The target is the flagellar transcriptional regulator FlhC from Burkholderiales.

Target sequence: MSARSLLEDSRQIVKAIRMIELGARLQMLQSETNLPYERLLKLYKEVAGKSPSKGQLPFSTDWFMTWQPNIHASLFYNIHTYLMKSAPIDDSDAIVKAYELYTAEVKSYGVEPMLSLTRAWRLVRFIDSGLVTAMQCRRCKGQFINHPYELEDRFVCGLCEPPARAGKARKAGAIH

Starting binder: DEYEKLLEEFKEKLESMIEKIKDEEVKEVFKKTLKNVIESGSDNLKSMYFLVYKQIMTYELSMNPESEEVKKLFQ

Structure prediction before any mutation:
């Protein structure tokens, strides 16, 4: 047993419960809480009514660079950055709050969120590690998610320079 | 019909948000972007309007955090 107080243990449990309610994968729970693995499993079953999904999370940085995921990721991250600057909030609590605000905003316009909580968390951790960055669009000045490369000709966001297929239905051409 | 009315209201909201932008260069970028969306013949105009909205909010969150648009997000 750590030397932590009952109050700190309670905060960790409440944090984990909220993450589970929002659909967090086990890897996020293990990373963002101090709870033992066996406690996380028990808590997950109690909250979600089932065991957590198994398997590796194949979240590459490339997914965040595709057109619509990039726009959704950029909105989420700007909300997260705003919260981190505006309040004395713990980083993982800011991820959860920013995700709640992001999903509420998207749903209020009748659009489905493209980010899961786990993907939103992975984005923040990718930025923390320098694998992706947020940079200012040269045209609209808004911050968007981009590669951490030095090449300045990639400083225009996907809304200001949309791909040729933007807004069109996907053609039948997928494998199978 | 009701769907077309909702689209018109969304367009008007975007136009209003754009007109409130103080940086004239940025305002012009968003005006052109919205015009291109309207003229594109998109199969899913609601989704395209949302993408314009989202990018305006990305700008406001980073460059104009005291705006009414940012305040509304946190209501």
């Amino acid at each position: 047993m750590s030397a932590r107080s009952l109050l700190e243990d309670s905060r960790q449990i409440v944090k984990a419960i909220r993450m589970i309610e929002l659909g967090a994968r086990l890897q996020m729970l293990q990373s963002e809480t101090n709870l033992p693995y066996e406690r996380l499993l028990k808590l997950y079953k109690e909250v979600a009514g089932k065991s957590p999904s198994k398997g590796q999370l194949p979240f590459s940085t490339d997914w965040f660079m595709t057109w619509q995921p990039n726009i959704h990721a950029s909105l989420f991250y700007n909300i997260h950055t705003y919260l981190m600057k505006s309040a004395p909030i713990d980083d993982s609590d800011a991820i959860v709050k920013a995700y709640e605000l992001y999903t509420a905003e998207v749903k209020s316009y009748g659009v489905e969120p493209m980010l899961s909580l786990t993907r939103a968390w992975r984005l923040v951790r990718f930025i923390d590690s320098g694998l992706v960055t947020a940079m200012q669009c040269r045209r609209c000045k808004g911050q968007f998610i981009n590669h951490p490369y030095e090449l300045e000709d990639r400083f225009v966001c996907g809304l200001c320079e949309p791909p040729a297929r933007a807004g069109k239905a996907r053609k039948a051409g997928a494998i199978h | 019909d009701e769907y077309e009315k909702l689209l018109e209201e969304f367009k008007e909201k975007l136009e209003s948000m754009i007109e409130k932008i103080k940086d004239e260069e940025v305002k012009e970028v968003f005006k052109k972007t919205l015009k291109n969306v309207i003229e594109s013949g998109s199969d899913n105009l609601k989704s395209m309007y949302f993408l314009v909205y989202k990018q305006i909010m990305t700008y406001e969150l980073s460059m104009n955090p005291e705006s009414e648009e940012v305040k509304k997000l946190f209501q």

All structures and binding outcomes here are computed predictions, not measurements.

## Design 1

Does p.Thr33Ile with p.Val52Tyr give a predicted gain of affinity? No, predicted affinity falls below that of the reference, the best design so far (here, the starting binder). Binder Thr33 in helix 2 and Val52 in helix 3 both rest against target Leu159, and the variant has no reliable pose. Larger side chains may crowd this spot, though neither edit is tested alone.

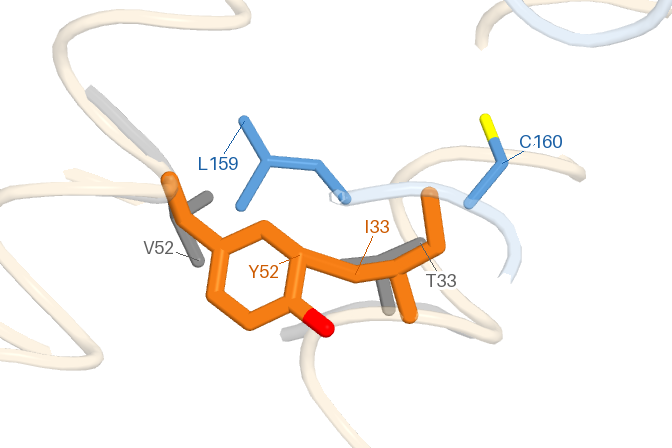
Edits p.Thr33Ile and p.Val52Tyr near target Leu159 and Cys160, with old side chains gray, new ones orange and target residues blue. The close-ups each come from a single predicted structure, whose polar contacts are dashed; only those that persist from model to model count as bonds in the text.

## Design 2

I need a binder at least as good as the reference. Does p.Ser42Asp with p.Thr58Asn and p.Ser62Asn clear that bar? Yes, it is predicted to surpass it, and becomes the reference. In helix 3, Asn58 trades packing on target Gly142 and Gln143 for hydrogen bonds to target Asn78 and the Leu75 backbone. Asn62 adds one to the target's Lys141 backbone, while loop residue 42 loses its bond to target Gly167. The new amides plausibly outweigh that loss.

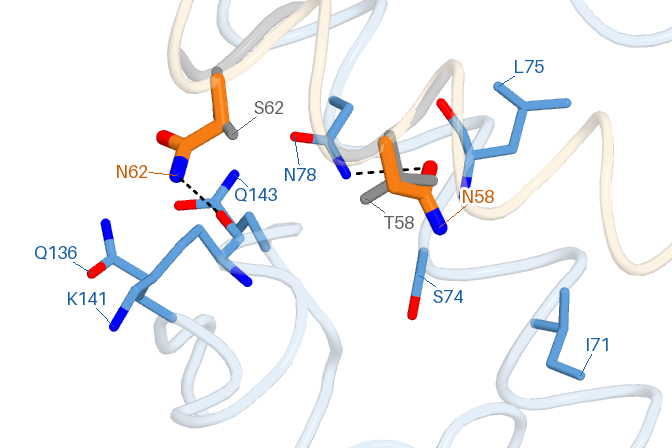
Edits p.Thr58Asn and p.Ser62Asn with target Leu75, Asn78, Lys141 and Gln143.

## Design 3

Is p.Val70Met worth synthesizing if my goal is tighter binding? No, it is predicted to bind far worse. Val70 in helix 4 lies against target Tyr82, but with methionine the complex cannot be modelled confidently. A long, unbranched side chain may fit poorly here.

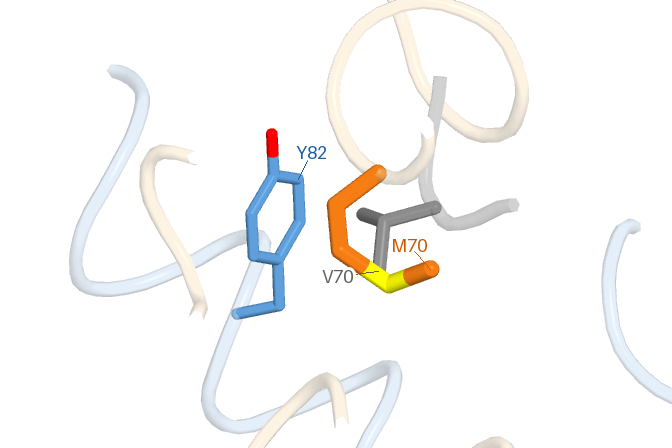
Edit p.Val70Met beside target Tyr82.

## Design 4

Does p.Phe30Ile with p.Ser47Glu raise predicted affinity? Yes, greatly, and this becomes the reference. Residue 30 in helix 2 loses its contact with target Cys140, and residue 47 in helix 3 has no stable contact before or after. Elsewhere, binder Leu51 reaches target Leu159 and binder Asn62 bonds to target Gln136, but other contacts disappear. These shifts do not clearly explain the gain.

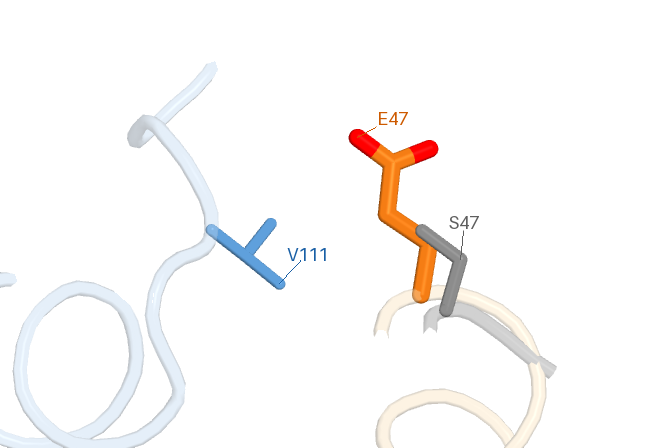
Edit p.Ser47Glu near target Val111.

## Design 5

Does p.Asp43Phe with p.Val70Leu at least equal the reference? Yes, it roughly matches it in the prediction, so the reference stays. Loop residue 43 makes no lasting contact either way. Leu70 meets target Tyr82 as valine does, suggesting that branched hydrophobic side chains suit this position.

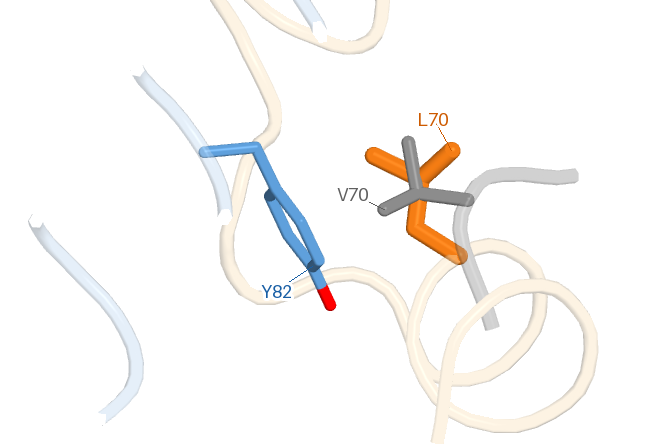
Edit p.Val70Leu beside target Tyr82.

## Design 6

For tighter binding, is p.Lys46Gln with p.Tyr53Arg and p.Leu73Asn worth making? Probably not; predicted binding looks unchanged. In helix 3, Gln46 gains a hydrogen bond to the target's Tyr109 backbone, and Arg53 replaces a hydrogen bond to target Glu105 with a salt bridge. In helix 4, Asn73 gives up leucine's packing on target Ile79. Gains and losses may cancel.

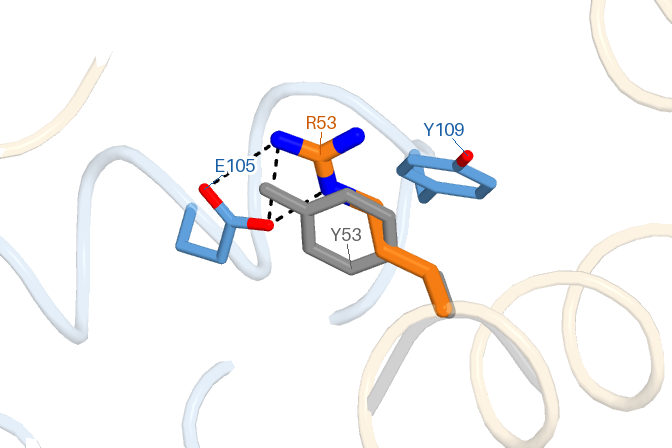
Edit p.Tyr53Arg with target Glu105 and Tyr109.

## Design 7

Does combining p.Val26Asn, p.Asn58Glu and p.Tyr59Trp improve predicted affinity? No, it reduces it sharply, leaving no trustworthy pose. In the reference, Val26 in helix 2 and Tyr59 in helix 3 lean on target Lys141, and Asn58 bonds to target Asn78. Lost hydrophobic contact, added charge or extra bulk could each be responsible.

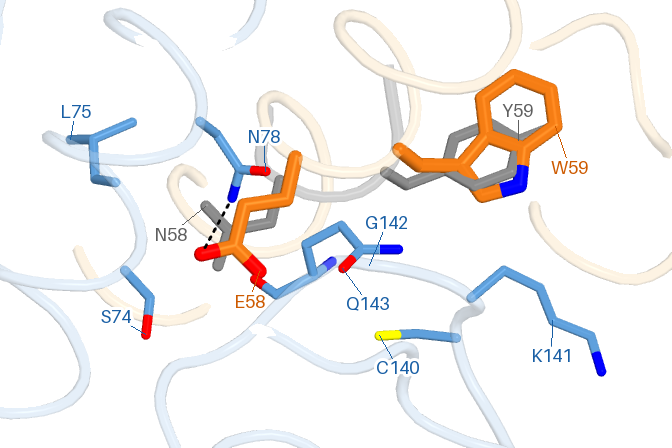
Edits p.Asn58Glu and p.Tyr59Trp with target Asn78, Lys141 and Gln143.

## Design 8

I need to match the reference or beat it. Does p.Lys46Gly qualify? Yes, it is predicted to be about level, and the reference stays. Lys46 only grazes target Tyr109 and Gly110, so removing its side chain probably costs little.

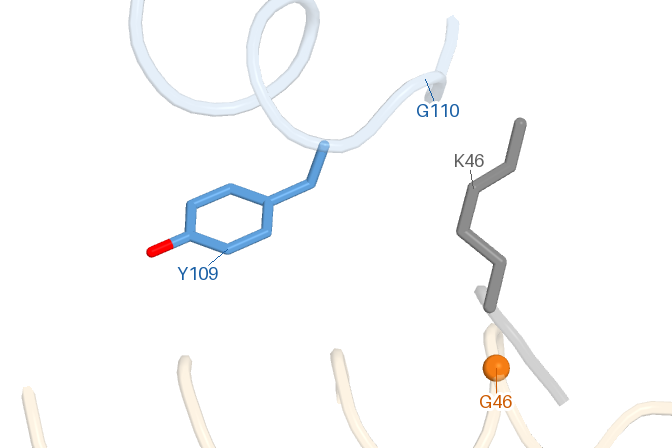
Edit p.Lys46Gly near target Tyr109 and Gly110.

## Design 9

Is p.Asn58Thr worth synthesizing for tighter binding? No, it is expected to bind worse. Restoring the starting threonine keeps packing against target Asn78 but loses the hydrogen bond to it. This lone edit suggests that the bond matters and that Asn58 contributes to the gain in design 2.

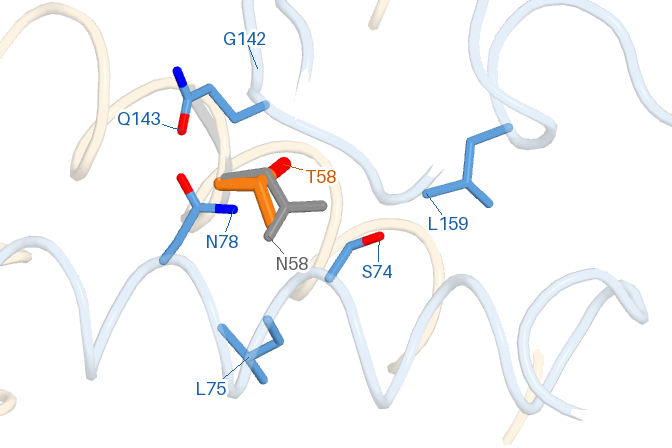
Edit p.Asn58Thr with target Leu75 and Asn78.

## Design 10

Does p.Thr33Tyr with p.Val70Met bring a predicted gain of affinity? No, it brings a large loss. Tyr33, like threonine, only brushes target Leu159. Met70 nearly loses target Tyr82, and neighbouring binder Leu73 comes away from target Ile79 and Glu105. Given design 3, methionine could account for the drop by itself.

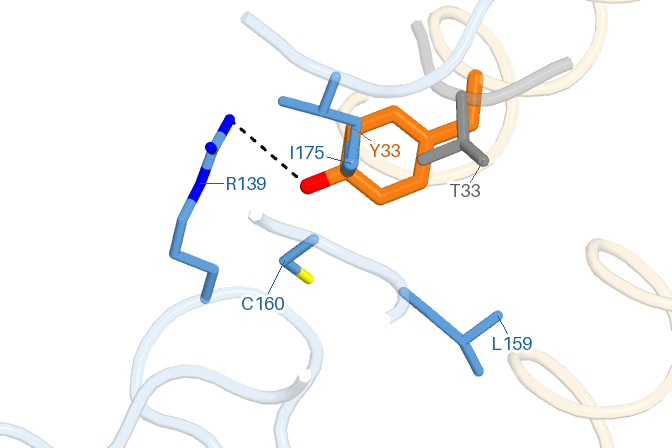
Edit p.Thr33Tyr near target Leu159 and Ile175.

## Design 11

Does p.Lys54Ala clear the bar set by the reference? Yes, it is predicted to surpass it by far, and becomes the reference. Lys54 in helix 3 lies against target Ile71 and Leu75, whereas alanine touches only Leu75. Removing a long, charged side chain from this hydrophobic patch probably lets the helix settle better. Binder Met48 gains contact with target Trp67, although some other contacts are lost.

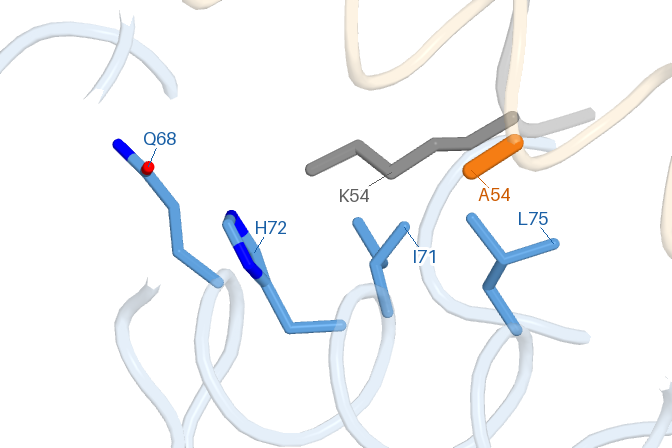
Edit p.Lys54Ala with target Ile71 and Leu75.

## Design 12

If I want tighter binding, should I make p.Asn58Asp? Probably not; modelled binding is about the same. Aspartate loses the bonds to the target backbone at Leu75 and Gln143 but keeps the one to target Asn78. Since threonine lacks that bond and fares worse, it looks like the important one.

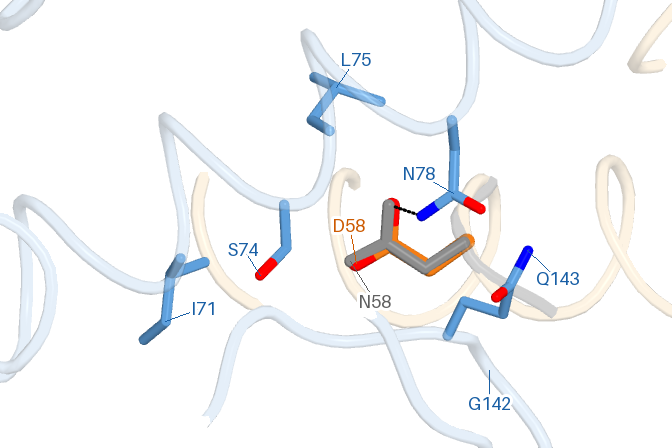
Edit p.Asn58Asp with target Leu75, Asn78 and Gln143.

## Design 13

Do p.Val29Ile, p.Asp42Ser and p.Lys46Ala together raise predicted affinity? No, it is essentially unchanged. Ile29 in helix 2 keeps valine's contacts with target Arg139 and Cys140, and residue 42 remains marginal. Ala46 drops a hydrogen bond to the target's Gly110 backbone, apparently at little cost.

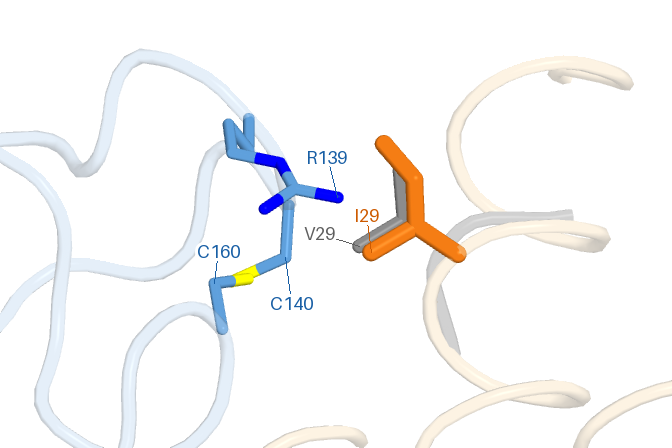
Edit p.Val29Ile with target Arg139 and Cys140.

## Design 14

Is p.Asp23Arg with p.Pro65Phe at least as good as the reference? Yes, predicted binding is similar, and the reference stays. Both edits sit in loops. Arg23 replaces a salt bridge to target Lys141 with a nearby like charge, but binder Glu25 takes over the bridge, perhaps compensating. Phe65 loses proline's contact with target Tyr82.

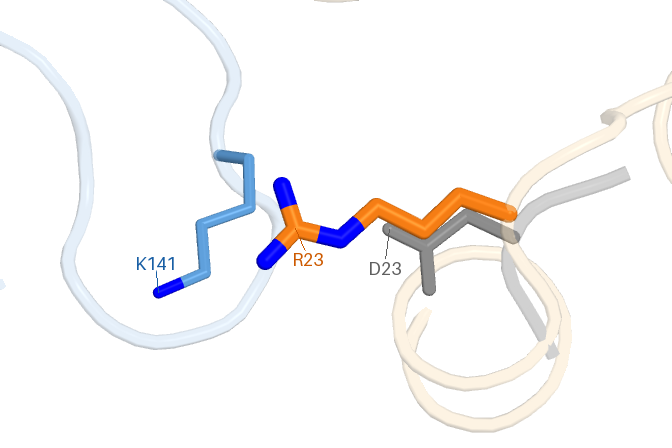
Edit p.Asp23Arg beside target Lys141.

## Design 15

Is p.Asp43Ser with p.Tyr53Ser worth making for a tighter binder? Probably not; predicted binding hardly moves. Residue 43 loses only a faint touch on target Arg170. Ser53 still bonds to target Glu105 and adds a bond to target Tyr109, so the aromatic ring seems dispensable.

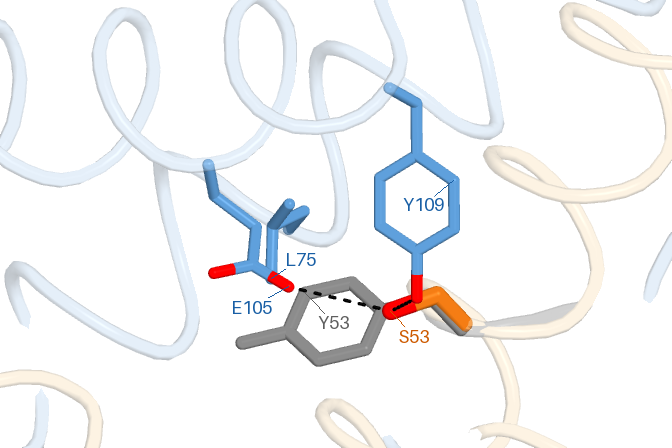
Edit p.Tyr53Ser with target Glu105 and Tyr109.

## Design 16

Is p.Phe50Ser with p.Leu61Gln predicted to gain affinity? No, to lose it. Both sit in helix 3. Phe50 spans target His72, Leu75, Glu105, Val106 and Tyr109, whereas serine reaches only target Val111. Gln61 bonds to the target's Ile79 backbone but loses leucine's contact with target Tyr82. Reduced hydrophobic packing is the likely cause, though the edits' shares are unknown.

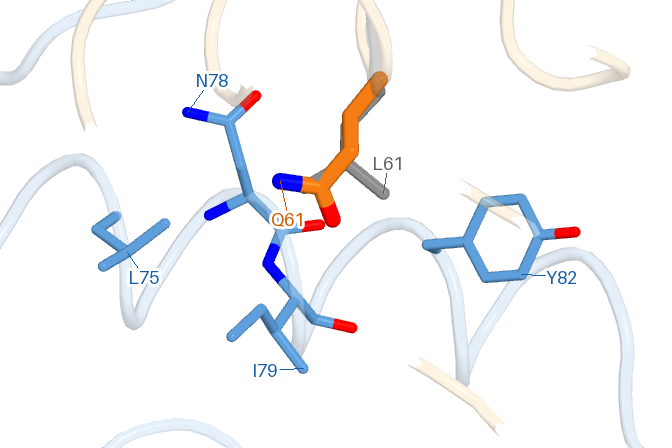
Edit p.Leu61Gln with target Asn78, Ile79 and Tyr82.

## Design 17

I need nothing weaker than the reference. Does p.Gln55Ile with p.Asn62Leu pass? Yes, it is predicted to roughly match it, and the reference stays. Ile55 in helix 3 trades target Cys140 for Phe144 while keeping Leu159. Leu62 packs on target Gln136 and Gln143 but gives up asparagine's hydrogen bonds. New packing may offset them.

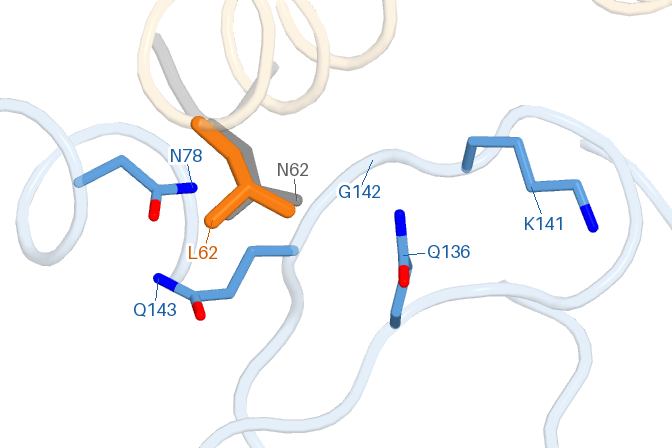
Edit p.Asn62Leu with target Gln136, Lys141 and Gln143.

## Design 18

Is p.Gln55Ile alone worth synthesizing for tighter binding? Probably not; computed binding looks unchanged. Isoleucine adds target Phe144 to glutamine's contacts with Cys140 and Leu159. However, binder Leu51 loses target Trp67 and binder Asn62 loses its bond to target Gln136, which may cancel any benefit.

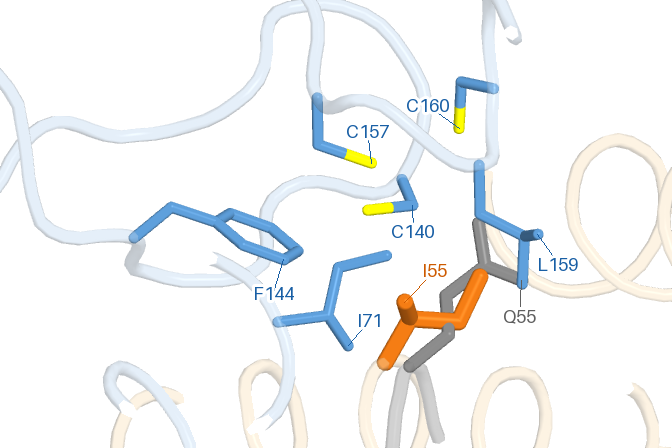
Edit p.Gln55Ile with target Cys140, Phe144 and Leu159.

## What FlhC wants from a binder

Design 11 is the best overall, with a confidently modelled interface and far better predicted binding than the start. It carries p.Phe30Ile, p.Ser42Asp, p.Ser47Glu, p.Lys54Ala, p.Thr58Asn and p.Ser62Asn.

Final binder: DEYEKLLEEFKEKLESMIEKIKDEEVKEVIKKTLKNVIESGDDNLKEMYFLVYAQIMNYELNMNPESEEVKKLFQ

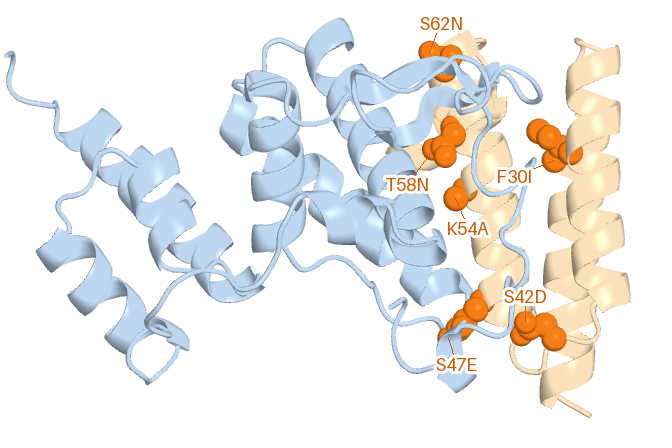
The final complex, with the target pale blue, the binder pale orange and side chains that differ from the start as orange spheres.

Binder helix 3 carries most of the interface. The predictions favor small, uncharged alanine at 54 against target Leu75, and asparagine or aspartate at 58 to bond with target Asn78. They also favor keeping hydrophobic Phe50 and Leu61, and retaining Ile30 with Glu47, although each pair is tested only together. In helix 4, they favor valine or leucine at 70 against target Tyr82. Binder positions 42, 43, 46, 53, 55 and 62 appear more tolerant.

The predictions argue against methionine at 70, lysine at 54 and threonine at 58. They also disfavor enlarging 33 and 52 together near target Leu159, and combining Asn26, Glu58 and Trp59 in the binder.